Scientist: The target is an ASCH domain-containing protein: MRYEMGLYNKPFQSIQLGKKVYEVRLYDRKRQLIKQDDEIVFTNLTTAETMAVKVTEIKRYESFKAMYEQIDKKLFDCEELSIKEMLESTYGIYTKEQEKEWGTVAIGVEVIK

The starting minibinder is: SKEARIRSASYRYFKALKFVVQMLRSGDIDQEEFEEVKEEVVKSIKKAFPTKEDQKRAFELVKEFAKGDTYEDEEEFEMVMEYIEEVFGLVLQ

Structure prediction before any mutation:
């Protein structure tokens, strides 16, 4: 299956360069459809550039805290941030109520040449 | 051809603008982030369509694509059209 998602320029470029390996989202209805070996086409929200990736892995966690404690932050391209800083950024986007309702997912991705 | 390139780029920008509206509606971005993205996409559009003529053509194509697409509800469509008008208003000012 092939899915479409938007990304800010910075994470888009980070995935494109192979630095960011995991995309982080709520495990909402749309993400629940995505399986290993599916494809995602990312659209850069500011430049409109597109990039196709293969889904290499689906890792579910009950919270973003659990996720960030289990996966090396280098693989989110967040090596320079503390886990506290990563959580602050994440909760600027998602609420704790959404996290409790849906859970979280780390989507492993690899650029398709 | 030049027209084909403008059309293709316009479609990609339409999709990017629609995604931003969807992310705002879902809470994936807040209003401050929305304003930051808007500022950057305006700059990006000016680079992609370097003449006023190309910018006007892209505006018409983006509106055409938006009107031909499907939406969850009328509110999403109205927000997408409003955002398109706002962005291109800044591009063309």
């Amino acid at each position: 299956m092939r899915y479409e998602m938007g990304l800010y320029n910075k994470p888009f470029q980070s995935i494109q360069l192979g630095k960011k390996v995991y995309e982080v989202r709520l495990y909402d209805r749309k993400r629940q459809l995505i399986k290993q070996d599916d494809e995602i086409v990312f659209t850069n929200l500011t430049t409109a550039e597109t990039m196709a990736v293969k889904v290499t892995e689906i890792k579910r966690y009950e919270s973003f805290k659990a996720m960030y404690e289990q996966i090396d932050k280098k693989l989110f391209d967040c090596e320079e941030l503390s886990i506290k800083e990563m959580l602050e950024s994440t909760y600027g986007i998602y609420t704790k109520e959404q996290e409790k309702e849906w859970g979280t997912v780390a989507i492993g991705v690899e650029v398709i040449k | 051809s030049k027209e084909a390139r403008i059309r293709s780029a316009s479609y990609r920008y339409f999709k990017a603008l629609k995604f931003v509206v969807q992310m705002l509606r879902s809470g994936d971005i807040d209003q401050e982030e929305f304003e930051e993205v808007k500022e950057e996409v305006v700059k990006s559009i000016k680079k992609a369509f370097p003449t006023k003529e190309d910018q006007k053509r892209a505006f018409e194509l983006v509106k055409e694509f938006a009107k031909g697409d499907t939406y969850e509800d009328e509110e999403e469509f109205e927000m997408v059209m409003e955002y398109i008008e706002e962005v291109f208003g800044l591009v063309l000012q």

Colleague: All structures and changes in binding here are predicted, not measured.

Scientist: Binder K15, in helix 1, forms a salt bridge with target E4. True or false: K15Y binds less tightly than our template, the starting design.

Colleague: True, it is predicted to bind less tightly. No reliable pose emerges, plausibly because tyrosine lacks the positive charge that pairs with the target's glutamate.

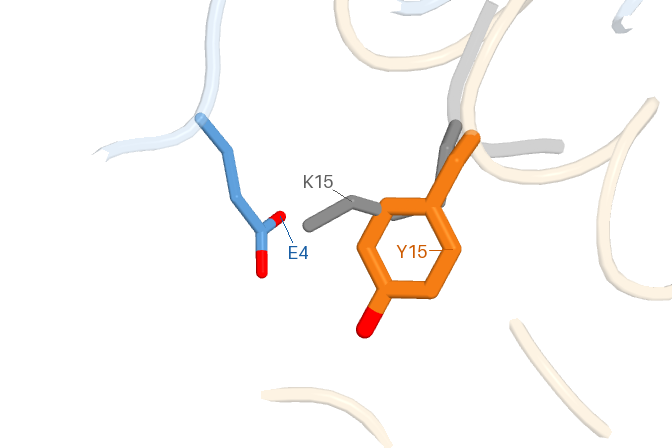
Binder K15Y beside target E4, with the old side chain gray, the new one orange and target residues blue. Here and below, any dashes link polar atoms that lie close in one sampled model; the text goes by what most predictions agree on, which may be fewer bonds.

Scientist: Should K15N, replacing the same salt-bridging lysine, be avoided?

Colleague: Yes, predicted binding drops, and the placement is again uncertain. Neither a large nor a small neutral residue substitutes for lysine, which suggests that charge matters.

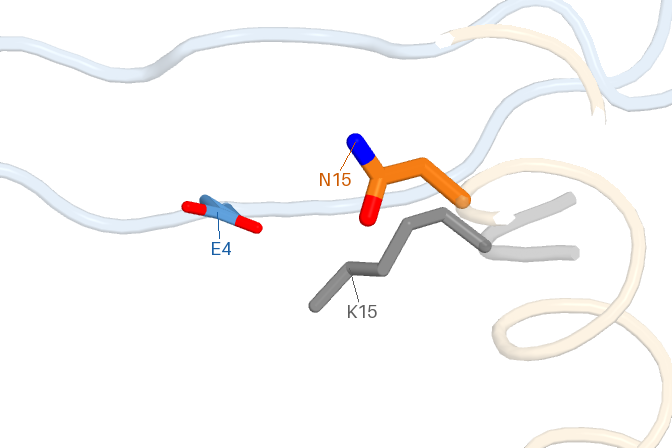
Binder K15N beside target E4.

Scientist: Binder D54, in helix 3, has no lasting target contact. What would you anticipate from D54E?

Colleague: Essentially no change in predicted binding. Glutamate keeps the charge and likewise stays off the target. The template is unchanged.

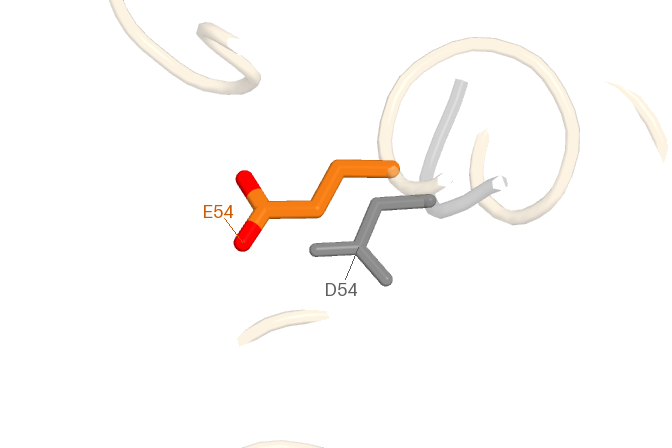
Binder D54E, with no target residue near enough to draw.

Scientist: Binder F19, in helix 1, rests against target strand residues E4, M5, G6 and T43. Would F19H hurt the grip?

Colleague: No, binding is expected to hold steady. Histidine meets the same residues, so one flat ring apparently stands in for another. The template keeps phenylalanine.

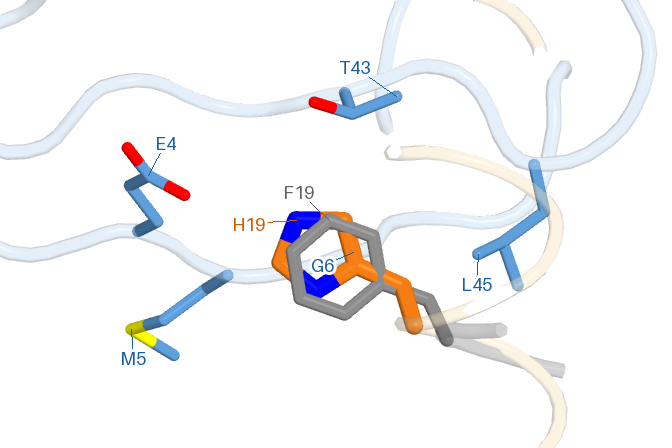
Binder F19H with target E4, M5, G6, T43 and L45.

Scientist: Does F19T, facing that same patch, compromise recognition?

Colleague: Yes, predicted recognition suffers, and the candidate has no dependable pose. Short, branched threonine probably cannot cover the strands as a ring does.

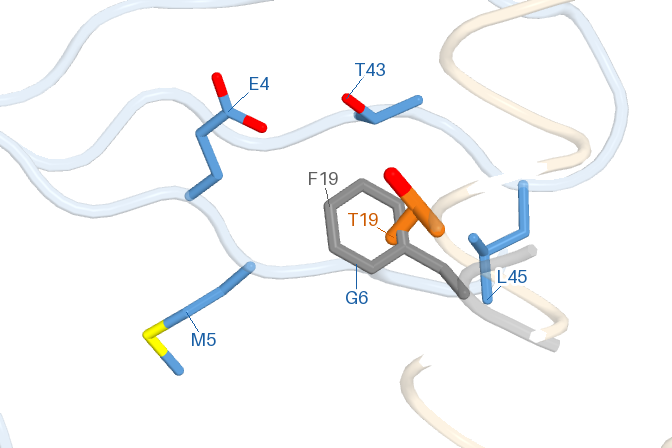
Binder F19T with target E4, M5, G6, T43 and L45.

Scientist: Binder Y13, in helix 1, lies against target T47 and A48 and hydrogen-bonds to the T47 backbone. Assess whether Y13V damages binding.

Colleague: It does; computed binding suffers, with no clear docking position. Valine has neither tyrosine's reach nor its hydroxyl, so it likely sacrifices both packing and the hydrogen bond.

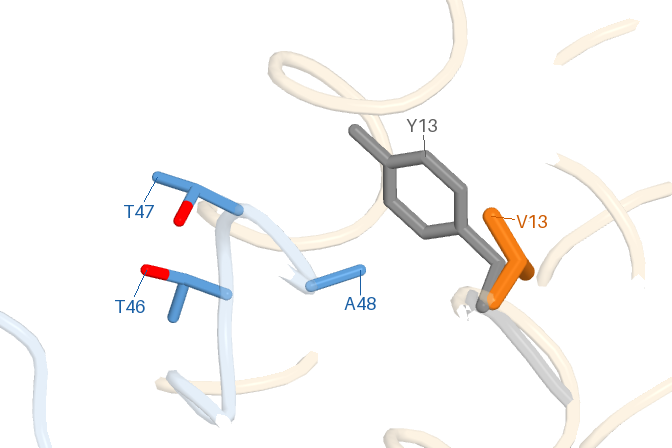
Binder Y13V laid onto the earlier design's pose, with target T46, T47 and A48.

Scientist: Binder D28, in the loop after helix 1, hydrogen-bonds to target Y94. True or false: D28L binds less tightly than the template.

Colleague: True, modelled binding is weaker, and the pose is unresolved. Leucine's side chain cannot accept a hydrogen bond, which may explain the loss.

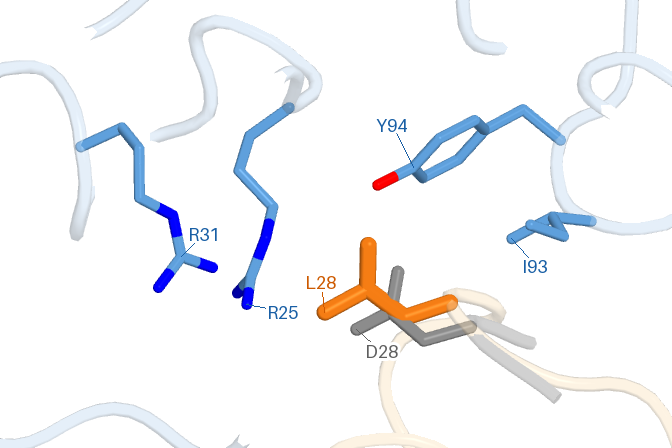
Binder D28L with target R25, R31, I93 and Y94.

Scientist: Next along that loop, binder I29 touches target Y8. Should I29M be avoided?

Colleague: No, it greatly boosts predicted binding and becomes the template. M29 still touches target Y8, and binder M23 now reaches that ring too. Flexible, unbranched methionine may let both side chains settle around it.

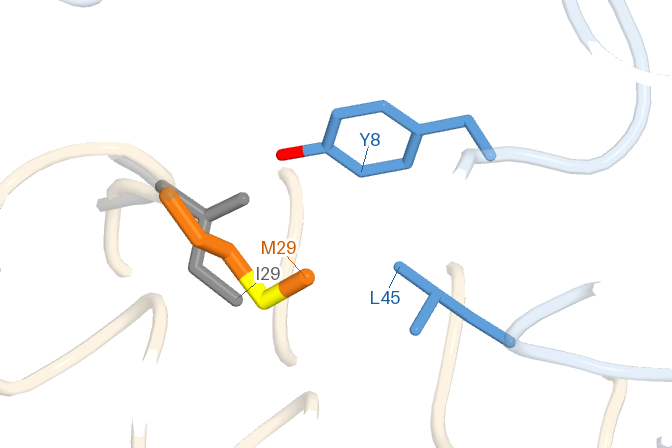
Binder I29M with target Y8 and L45.

Scientist: In this template, binder E33 in helix 2 leans on target Y8 and hydrogen-bonds to it. What would you anticipate from E33M?

Colleague: A predicted improvement, and it is carried forward. M33 gives up the hydrogen bond but stays against target Y8. Nonpolar packing seems to suit this spot better than a carboxylate, which is costly to shield from water.

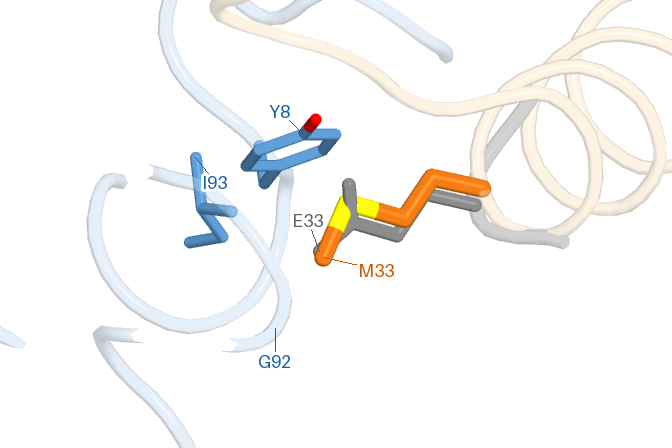
Binder E33M with target Y8, G92 and I93.

Scientist: Binder A4, early in helix 1, makes no consistent target contact. Would A4E hurt the grip?

Colleague: No, computed binding stays about level. The glutamate finds no steady partner either, and the template keeps alanine.

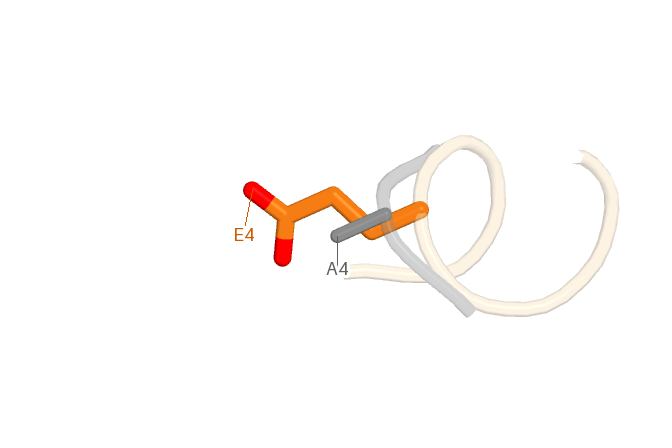
Binder A4E, with no target residue close enough to show.

Scientist: Back to binder Y13, which contacts target T47 and A48. Does Y13Q compromise recognition?

Colleague: Yes, severely in the prediction. Glutamine only grazes target A48. Binder A16 also loses target L45, and binder V37 loses target T46. With valine falling short as well, the tyrosine appears to help seat both helices.

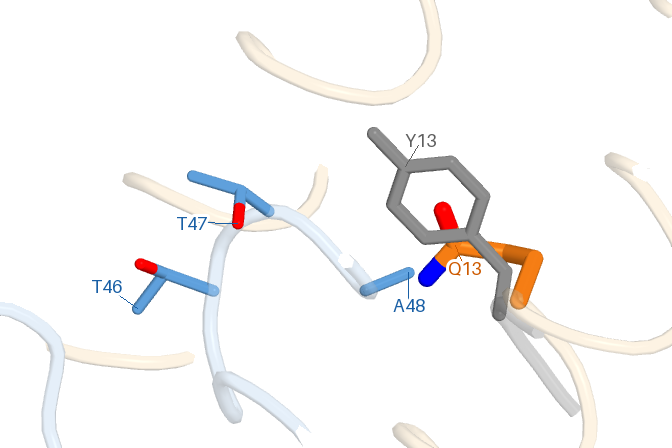
Binder Y13Q with target T46, T47 and A48.

Scientist: Binder V41, in helix 2, sits against target T46. Assess whether V41H damages binding.

Colleague: It does; predicted binding falls sharply. There is no trustworthy pose to inspect, but a larger, polar ring may not fit where valine meets the target's loop.

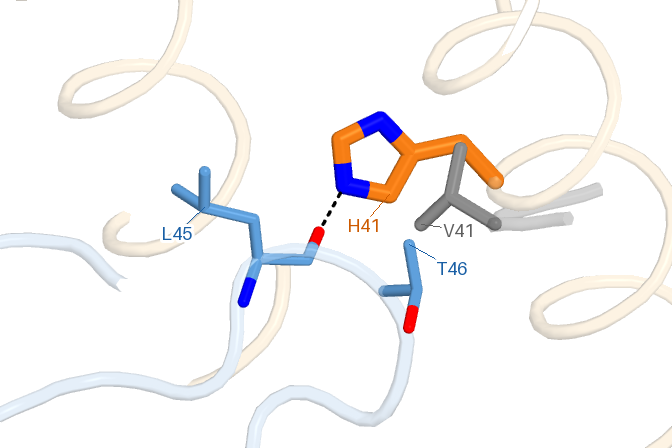
Binder V41H with target L45 and T46.

Scientist: Binder loop residue D30 just brushes target G92. True or false: D30T binds less tightly than the template.

Colleague: False; it is predicted to bind more tightly, and it becomes the template. Threonine makes only glancing contact with target G92 and I93, so the contacts don't explain the gain.

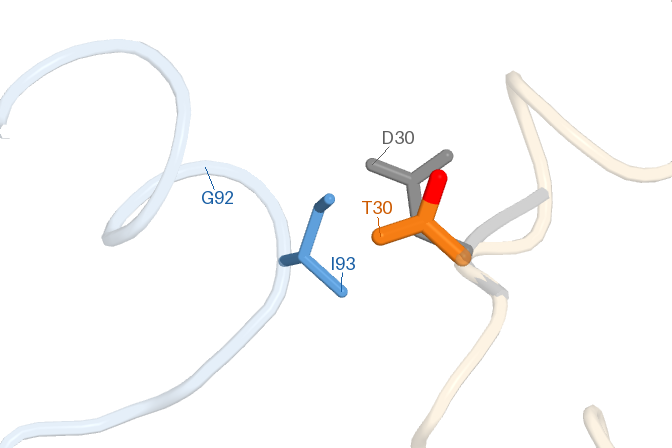
Binder D30T with target G92 and I93.

Scientist: Binder M29 rests on target Y8. Should M29R be avoided?

Colleague: Yes, modelled binding drops steeply. Arginine lies against target I93 instead. Binder D28 loses its salt bridge to target R31 and its hydrogen bond to target Y94, though it also escapes the like charge of the target's own D28. The mutation seems to rearrange how the loop meets the target.

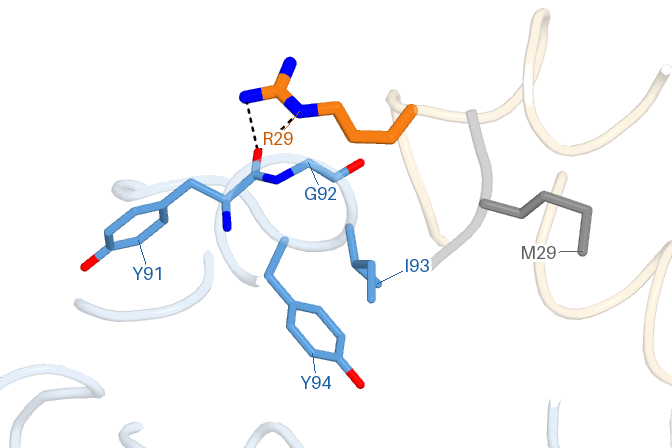
Binder M29R, with the old binder laid onto the new pose, beside target Y91, G92, I93 and Y94.

Scientist: Binder F19 still covers target E4, M5, G6 and T43. What would you anticipate from F19H in the present template?

Colleague: This time, an improvement in predicted binding, and it is kept. Histidine touches the same residues, so the contacts offer no clear reason. The mutation is neutral in the starting design, which suggests its value depends on the surrounding sequence.

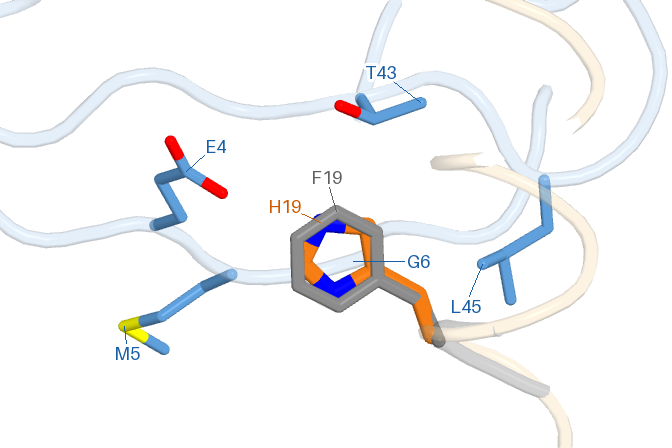
Binder F19H in the later template, with target E4, M5, G6, T43 and L45.

Scientist: Binder M23, in helix 1, spans target G6, Y8 and L45. Would M23I hurt the grip?

Colleague: Yes, it is expected to weaken binding greatly. Isoleucine retains only target L45. Binder D28 loses its links to target R31 and Y94, and binder V37 parts from target L45. Methionine's length probably bridges this surface in a way that a branched side chain cannot.

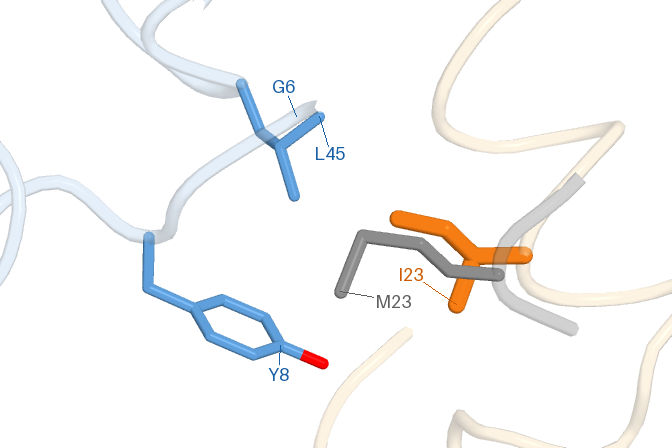
Binder M23I with target G6, Y8 and L45.

Scientist: Which candidate comes out best overall?

Colleague: The one carrying I29M, E33M, D30T and F19H. It has a confidently modelled interface and is predicted to bind far better than the start: SKEARIRSASYRYFKALKHVVQMLRSGDMTQEMFEEVKEEVVKSIKKAFPTKEDQKRAFELVKEFAKGDTYEDEEEFEMVMEYIEEVFGLVLQ

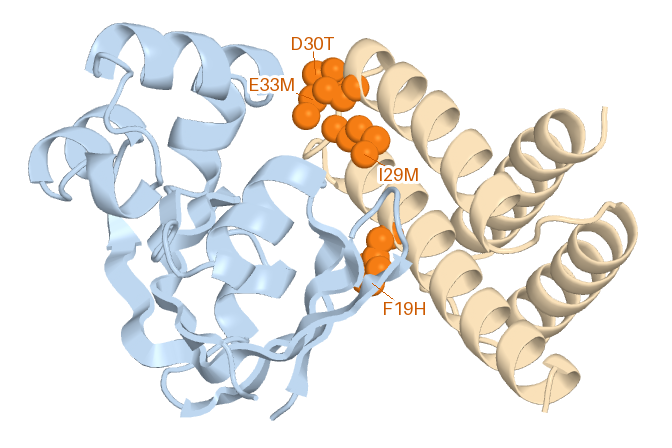
The final complex, with the target pale blue, the binder pale orange and side chains that differ from the start as orange spheres.

Scientist: So what does this target want from a binder?

Colleague: The predictions favor flexible, nonpolar side chains around target Y8, supplied by binder M23, M29 and M33. They favor a flat ring at binder position 19 over the target's strands, with histidine preferred in the later template. The target's L45 to A48 stretch is held by binder Y13 and compact V41. Binder R12, A16, V20, V37, E40 and S44 also contact it, though no mutation tests them.

Among polar residues, the predictions favor binder K15 opposite target E4, binder D28 beside target R31 and Y94, and threonine over aspartate at binder position 30. They argue against neutralizing binder positions 15 or 28, removing the rings at 13 or 19, placing branched isoleucine at 23 or 29, and introducing arginine at 29 or histidine at 41.